The target is a DUF1311 domain-containing protein from Synechococcus sp. HK01-R.

Target sequence: MRQLLIVGALALVPQPAAAQPARIQCPGATTPQMRYCAAKSWEQSDAQLRQKVGKRLMEQWHEATKALCSYAYAPYKDGTIYPQMVVGCDDRLNRALLKEFRRRASP

Starting nanobody (VHH) sequence: QVQLQESGGGLVQAGGSLRLSCAASGSTVSTNDFTWYRQAPGKQREWVATMFRRGYLVYASSVEGRFTLSRDNAKNTVYLQMNSLKPEDTAVYYCNLEKAGLEYWGQGTQVTVSS

The two are predicted to dock like this:
């Protein structure tokens, strides 16, 4: 008589909830998280624009958008939310310009 | 671990200048965001200025035009240059590093501006 041993290899010990690395769910819930998320998004759009726009025009664009975004959010200028509002505004303007470059590519 | 050490505070006459330093260890200044806060006795902590890691600078209205952020990557240090100081700038100044949404604080440095 051959006995077949079925190895039920369910080593599913329920893993204790592993200590997960601190992860930011953008757009963030706290002031530091919101700043991180806004800056990260801006870095992405800035990098994408620099691939399409020459250095001189990009510097002019960035100076103008930062100035306009600072003006637009001036009522918040003494609050802890102001830095992320300004960089977020700059990011959204960058993405609007990137949309124009996509339109150009599909005339 | 990340540690921050502020220095450069002191007593100065109104109209004078000070440069605050925030020396970092356990993380690099070029890859993190830095914020200066200040707190006068009996008042709430006040945001002063933020340097985002790519060098994007933002200032509170009370200090814009008078205070300037900079950094020295070789010394792993962020600076706050404070010019045209006023008595209302008197406070303990705190350096804050934001790394991936986590905050690290220095011990603070006292700035006192006499009239």
């Amino acid at each position: 008589m051959r006995q077949l041993l079925i190895v039920g290899a369910l080593a599913l010990v329920p893993q204790p909830a592993a200590a997960q690395p601190a992860r930011i769910q953008c757009p963030g819930a706290t002031t530091p998280q919101m700043r991180y998320c806004a800056a990260k998004s801006w870095e992405q759009s800035d990098a994408q624009l620099r691939q399409k726009v020459g250095k001189r025009l990009m510097e002019q664009w960035h100076e103008a958008t930062k100035a306009l975004c600072s003006y637009a959010y001036a009522p918040y200028k003494d609050g802890t939310i102001y830095p992320q509002m300004v960089v977020g505004c700059d990011d959204r303007l960058n993405r609007a310009l990137l949309k124009e470059f996509r339109r150009r590519a599909s005339p | 671990q990340v540690q921050l050490q502020e220095s450069g505070g002191g007593l100065v006459q109104a109209g004078g200048s000070l440069r605050l330093s925030c020396a970092a260890s356990g993380s690099t200044v070029s890859t993190n965001d830095f914020t200066w806060y200040r707190q006068a006795p009996g008042k709430q902590r006040e945001w002063v200025a933020t340097m985002f890691r790519r060098g994007y600078l933002v200032y509170a209205s009370s200090v814009e035009g008078r205070f300037t952020l900079s950094r020295d990557n070789a010394k792993n240090t962020v600076y706050l240059q404070m010019n045209s100081l006023k008595p209302e700038d008197t406070a303990v100044y705190y350096c804050n590093l934001e790394k991936a949404g986590l905050e690290y604080w220095g011990q603070g440095t006292q700035v006192t501006v006499s009239s």

None of these binders has been made or tested; structures and outcomes alike are predictions.

## Trial 1: Y59K

Problem: The starting design is the first template. What happens when its Tyr59, in CDR2 (numbering is sequential along each chain), becomes lysine?

Solution: Predicted binding is essentially unchanged, and the template stays. Both side chains only graze the target's Lys77 and Tyr82, so this position probably contributes little.

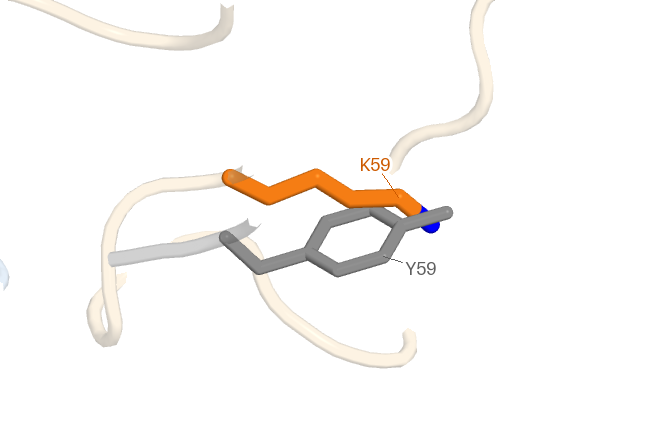
Y59K, with the old side chain gray and the new one orange; target residues, blue in close-ups, are too distant to appear here. Throughout, dashed lines are the polar contacts of just the one model drawn; only those that persist from model to model count as bonds in the text.

## Trial 2: F52Q

Problem: How does glutamine fare in place of Phe52 in CDR2?

Solution: It ranks far worse. Phe52 rests against the target's Ala39, Pro83 and Val87, a nonpolar patch on its helices. The variant cannot be placed reliably, but a polar amide is probably a poor match for that surface.

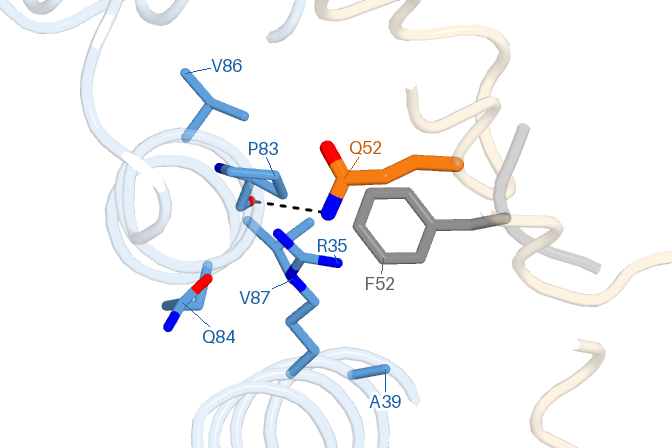
F52Q beside target residues Ala39, Pro83 and Val87.

## Trial 3: E103F

Problem: What follows when Glu103 in CDR3 becomes phenylalanine?

Solution: The modelled interaction gets much weaker. Glu103 lies against the target's Pro32. Aromatic rings often pair well with proline, but this variant has no dependable binding position, so the cost could come from added bulk or lost charge.

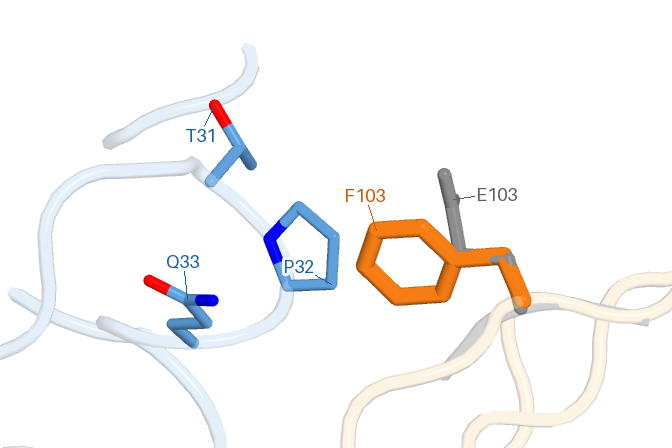
E103F, overlaid on the template's pose, near target residues Thr31, Pro32 and Gln33.

## Trial 4: T35P

Problem: What does proline do in place of Thr35 in CDR1?

Solution: It is expected to reduce affinity sharply. Thr35 forms a hydrogen bond with the target's Arg35. The variant's placement is uncertain, but proline lacks the hydroxyl and may also distort the binder's backbone.

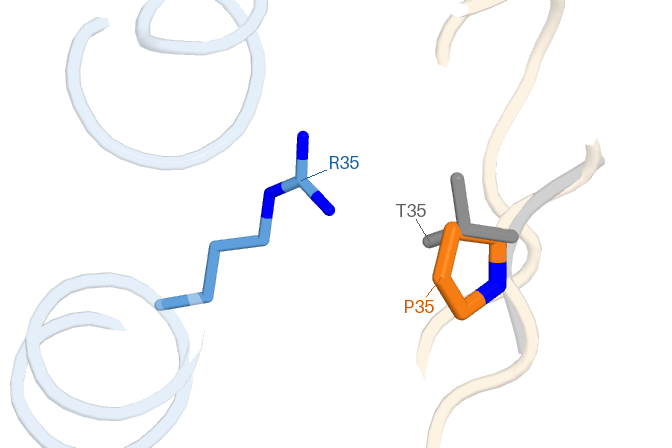
T35P next to the target's Arg35.

## Trial 5: E103D

Problem: Does it matter if Glu103 in CDR3 is shortened to aspartate?

Solution: Yes, the variant ranks worse. Asp103 still meets the target's Pro32, so the contacts do not explain the drop. It costs less than phenylalanine, suggesting that both charge and reach count here.

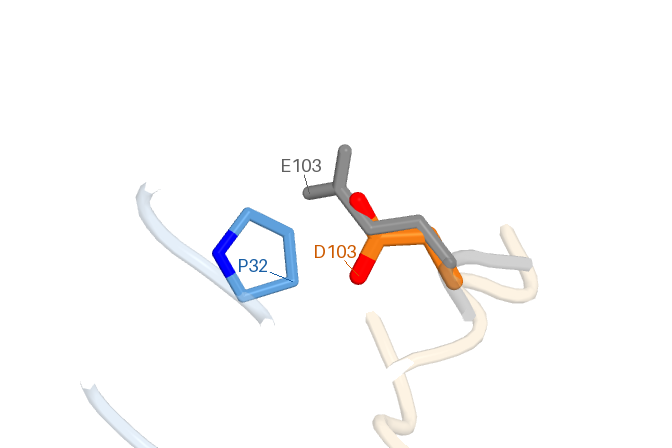
E103D alongside the target's Pro32.

## Trial 6: F52Y

Problem: Tyrosine adds a hydroxyl to the binder's Phe52. What is the effect?

Solution: Predicted binding is greatly reduced. No reliable arrangement emerges to compare with the original ring's fit against the target's Ala39, Pro83 and Val87. That patch may offer a hydroxyl neither room nor a bonding partner.

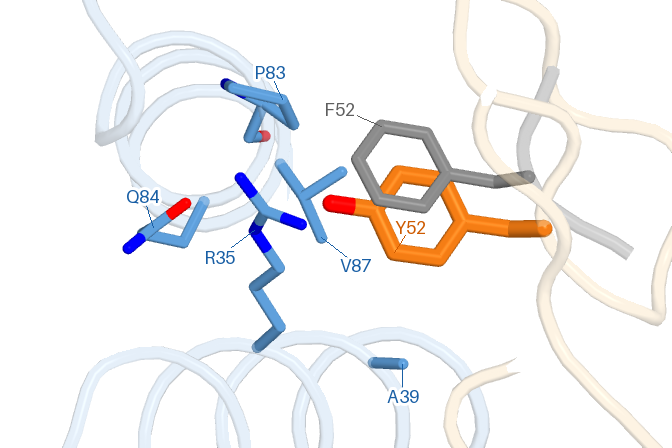
F52Y among target residues Arg35, Ala39, Pro83, Gln84 and Val87.

## Trial 7: G101V

Problem: How does the design respond to valine in place of Gly101 in CDR3?

Solution: It comes out far behind in the prediction. Gly101 only skims the target's Ile24, Pro32, Gln33 and Tyr36. Valine's contacts are unresolved; its branched side chain may crowd this spot or restrict the loop's shape.

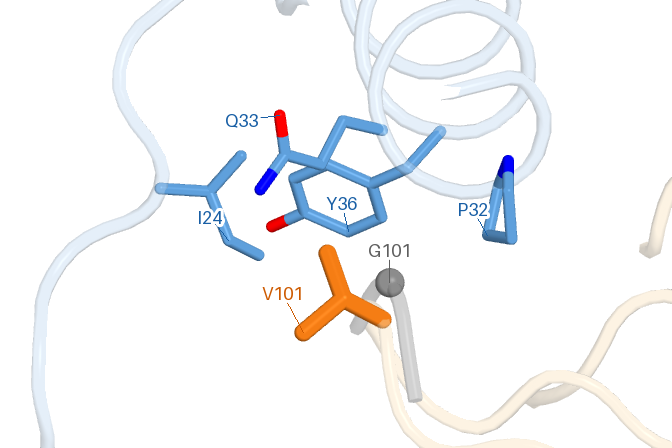
G101V near target residues Ile24, Pro32, Gln33 and Tyr36.

## Trial 8: Y56W

Problem: What if Tyr56 in CDR2 becomes tryptophan?

Solution: The variant ranks far worse. Tyr56 nestles among the target's Trp42, His62, Lys66, Val86, Val87 and Asp90, with a hydrogen bond to Asp90. The new complex is too uncertain to read, but a larger ring system may not fit there.

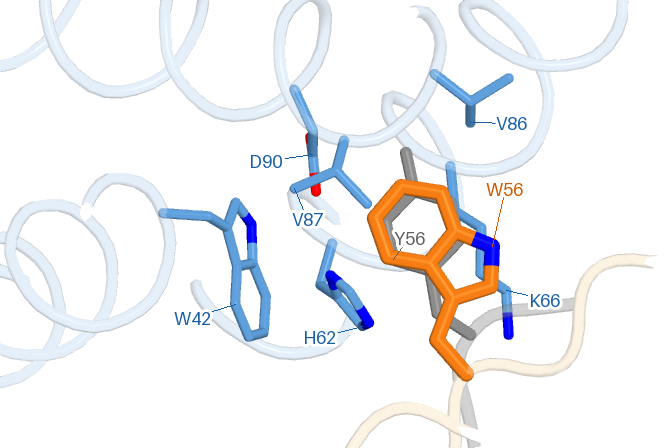
Y56W with target residues Trp42, His62, Lys66, Val86, Val87 and Asp90.

## Trial 9: Y56M

Problem: How does methionine compare with the binder's Tyr56?

Solution: The modelled interaction gets weaker. Met56 still touches the target's Trp42, Lys66, Val87 and Asp90, but loses His62, Val86 and the hydrogen bond to Asp90. The binder also shifts, breaking its Thr35 bond to target Arg35 and its Val58 contact with target Pro83. The tyrosine ring may therefore help seat the whole binder.

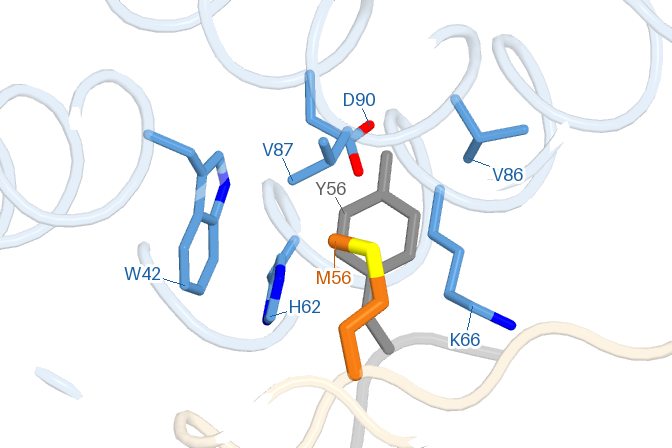
Y56M amid target residues Trp42, His62, Lys66, Val86, Val87 and Asp90.

## Trial 10: G101S

Problem: Where does the design rank with serine replacing Gly101 in CDR3?

Solution: It ranks worse. Glycine's faint contacts around the target's Pro32 and Gln33 give way to an unsettled placement. Serine costs less than valine, which would fit a position with little room.

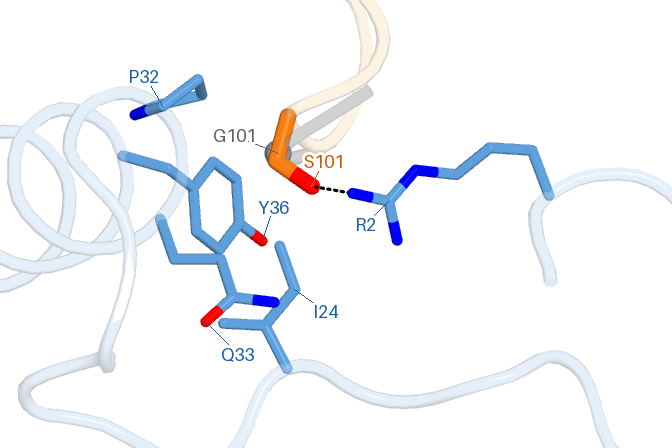
G101S near target residues Ile24, Pro32, Gln33 and Tyr36.

## Trial 11: R54K

Problem: What changes when Arg54 in CDR2 becomes lysine?

Solution: Predicted binding stays about level, so the template is retained. Both residues lie against the target's Trp42 and Glu43. Lysine gives up a salt bridge to target Asp46 but escapes the like charge of target Arg50, while binder Phe52 gains contact with target Arg35. These effects may cancel.

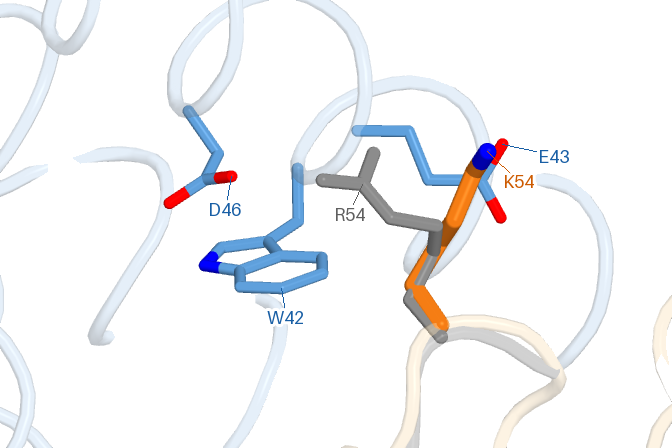
R54K beside target residues Trp42, Glu43 and Asp46.

## Trial 12: F52V

Problem: What is the result of exchanging the binder's Phe52 for valine, another nonpolar residue?

Solution: The substitution is expected to reduce affinity greatly. No trustworthy complex results, but valine is probably too short to cover the target's Ala39, Pro83 and Val87. Together with glutamine and tyrosine, it suggests that phenylalanine's shape and nonpolar character both matter.

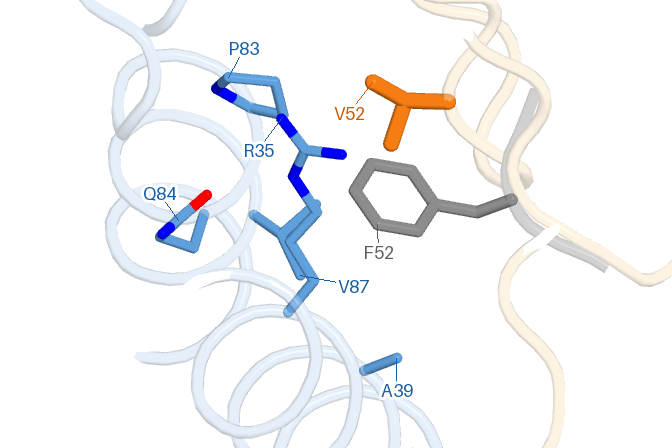
F52V facing target residues Ala39, Pro83 and Val87.

## Trial 13: Y56D

Problem: How does aspartate fare in place of the binder's Tyr56?

Solution: It falls far behind in the prediction. Its contacts cannot be assigned with confidence. Likely costs are removing the ring from the target's Val86 and Val87 and bringing a negative charge near target Asp90.

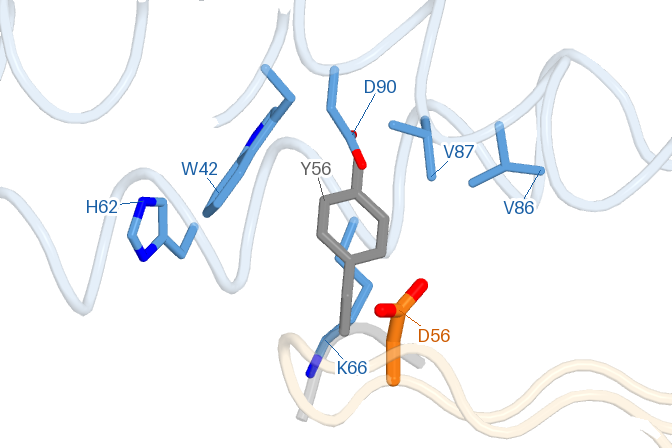
Y56D with target residues including Val86, Val87 and Asp90.

## Trial 14: E98D

Problem: Does it matter if Glu98 in CDR3 is shortened to aspartate?

Solution: Yes, the variant ranks better, and E98D enters the template. Asp98 stays against the target's Pro32 but loses its contact and salt bridge with target Arg35, which binder Phe52 now touches. The shorter side chain may let that arginine settle differently, though the contacts do not clearly explain the gain.

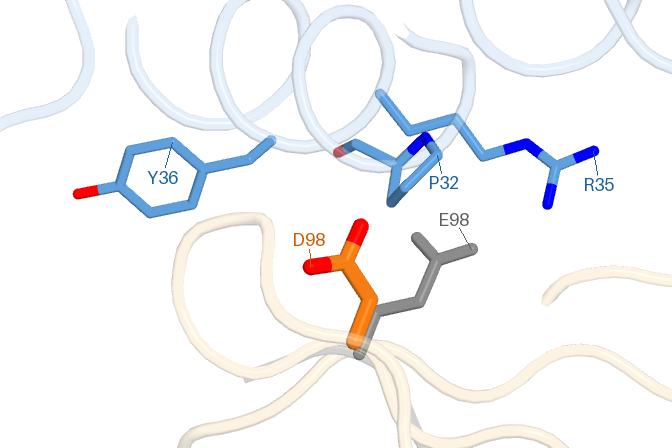
E98D near target residues Pro32, Arg35 and Tyr36.

## Trial 15: R54W

Problem: With Asp98 in the template, what if Arg54 in CDR2 becomes tryptophan?

Solution: The modelled interaction gets stronger, and R54W is carried forward. Trp54 keeps contact with the target's Trp42 and Glu43 and extends to Ala39 and Val87. The salt bridge to target Asp46 goes, as does the like charge near target Arg50. Lysine sheds those too without benefit, so the ring's wider nonpolar coverage is the likelier cause.

There are trade-offs: binder Arg53 no longer presses against target Glu43, and binder Tyr56 parts from target Trp42 and His62.

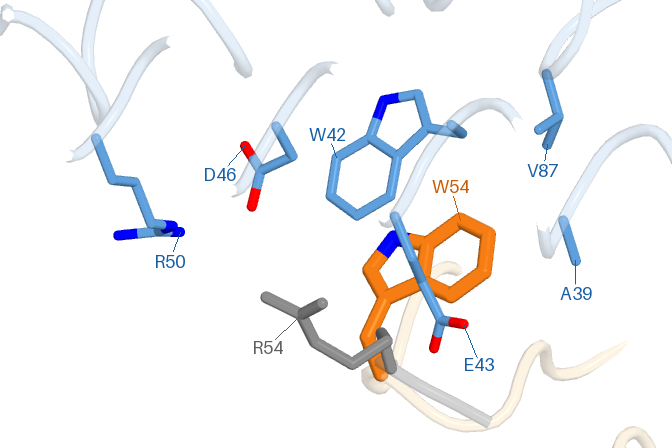
R54W among target residues Ala39, Trp42, Glu43, Asp46, Arg50 and Val87.

## Trial 16: D33I

Problem: The template now carries E98D and R54W. What does isoleucine do in place of Asp33 in CDR1?

Solution: Predicted binding is improved, and D33I joins the template. Asp33 hardly reaches the target's Arg35 and Ala39, whereas Ile33 settles against Arg35, plausibly along the nonpolar stretch of its side chain. This apparently outweighs losing the hydrogen bonds from binder Tyr56 to target Asp90 and, through the backbone, from binder Leu57 to target Lys66.

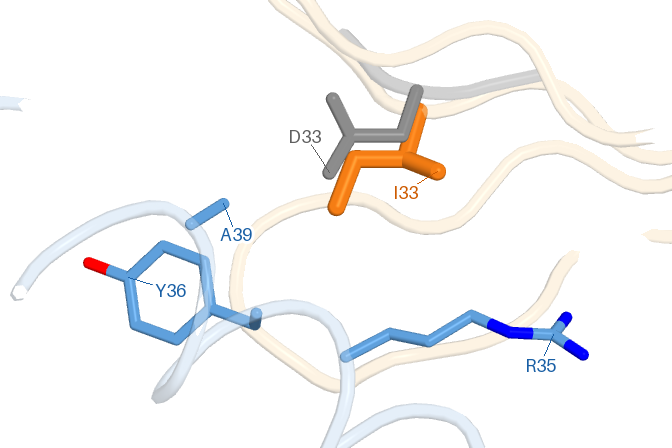
D33I beside target residues Arg35, Tyr36 and Ala39.

## Trial 17: G101E

Problem: On this updated template, what follows when Gly101 in CDR3 becomes glutamate?

Solution: The design ranks far worse. Glycine lightly brushes the target's Pro32, Gln33 and Tyr36, while glutamate leans on Ile24. Binder Trp47 gains contact with target Gly79, and the hydrogen bonds lost with D33I return. These gains do not explain the result; strain in the loop is one possibility.

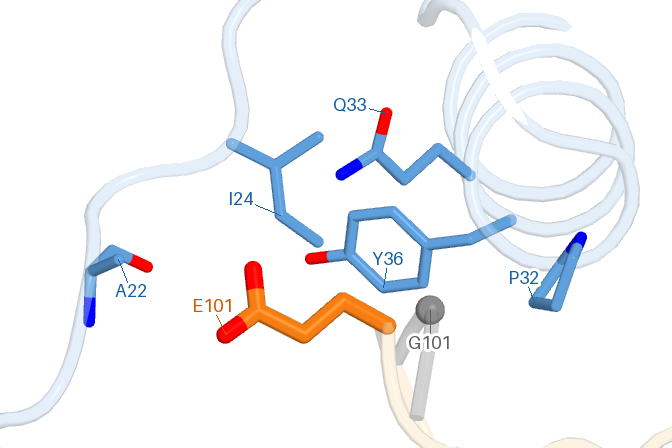
G101E near target residues Ile24, Pro32, Gln33 and Tyr36.

## Trial 18: G101L

Problem: How does leucine compare with the binder's Gly101?

Solution: Predicted binding is sharply reduced. Leu101 makes fuller contact with the target's Gln33 than glycine does, and binder Asp98 gains a salt bridge to target Arg35, so again the contacts do not account for the loss. Every replacement tried here ranks worse, suggesting that the loop relies on glycine's small size or backbone freedom.

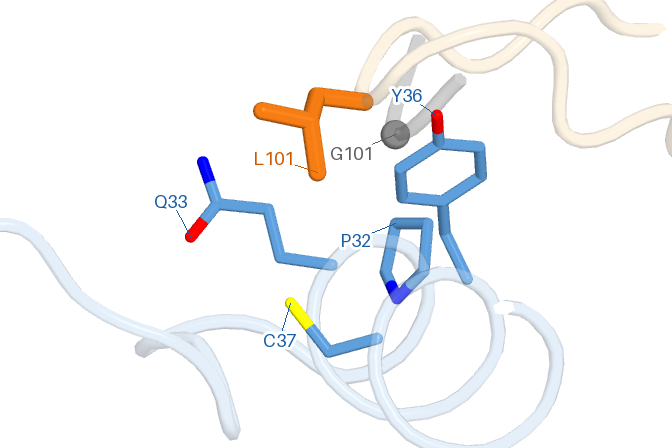
G101L with target residues Pro32, Gln33, Tyr36 and Cys37.

## Trial 19: Y56T

Problem: What happens when threonine replaces Tyr56 in CDR2?

Solution: The variant comes out behind in the prediction. Thr56 keeps contact with the target's Lys66 but loses Val86 and Val87. Binder Trp47 picks up target Gly79, and binder Leu57 regains its backbone hydrogen bond with Lys66, apparently too little to replace the ring's nonpolar contacts.

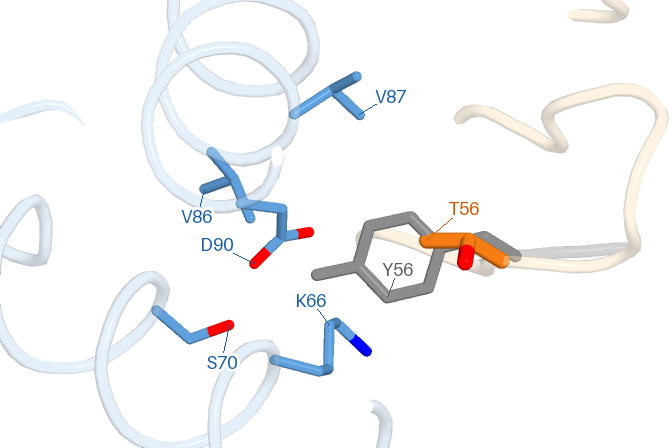
Y56T beside target residues Lys66, Val86, Val87 and Asp90.

## What this target wants from a binder

The best design combines D33I, R54W and E98D. It ranks far better than the start, and its interface is predicted with confidence.

Final sequence: QVQLQESGGGLVQAGGSLRLSCAASGSTVSTNIFTWYRQAPGKQREWVATMFRWGYLVYASSVEGRFTLSRDNAKNTVYLQMNSLKPEDTAVYYCNLDKAGLEYWGQGTQVTVSS

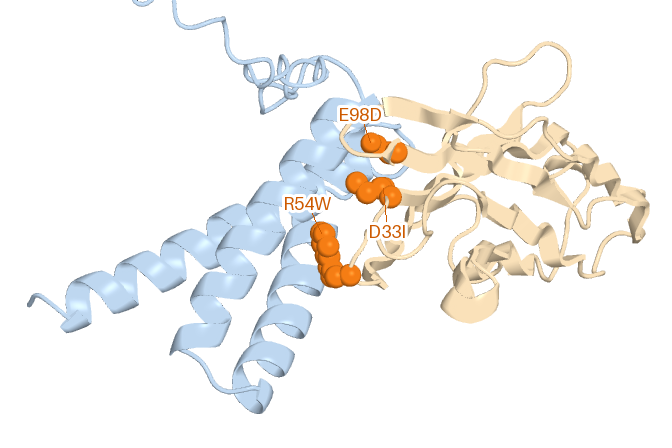
The whole final complex, with the target pale blue, the binder pale orange and the side chains from D33I, R54W and E98D as orange spheres.

The predictions favor aromatic CDR2 side chains gathered around the target's Val87. The binder's Phe52 also covers target Ala39 and Pro83, its Trp54 reaches target Ala39, Trp42 and Glu43, and its Tyr56 meets target Lys66 and Val86.

Around the target's Arg35, the favored binder offers nonpolar Ile33 and hydrogen bonds from Thr35 and Tyr37. Against the target's Pro32, the predictions prefer a short acid at binder position 98 and a longer one at 103, with glycine kept at 101.

The modelled interface also includes framework residues that no trial probes. Binder Trp47 lies on the target's Asp78, Thr80, Tyr82 and Pro83, binder Ser61 hydrogen-bonds to target Asp78, and binder Glu64 forms a salt bridge with target Lys77.

In the binder, the predictions argue against resizing Phe52 or Tyr56, making either more polar, putting proline at 35, shortening Glu103 or making it aromatic, and adding a side chain at 101. Lysine at 59 makes little difference. Extra contacts alone are a poor guide: the favored substitutions each give up a salt bridge or hydrogen bond, while some variants that add such bonds rank far worse.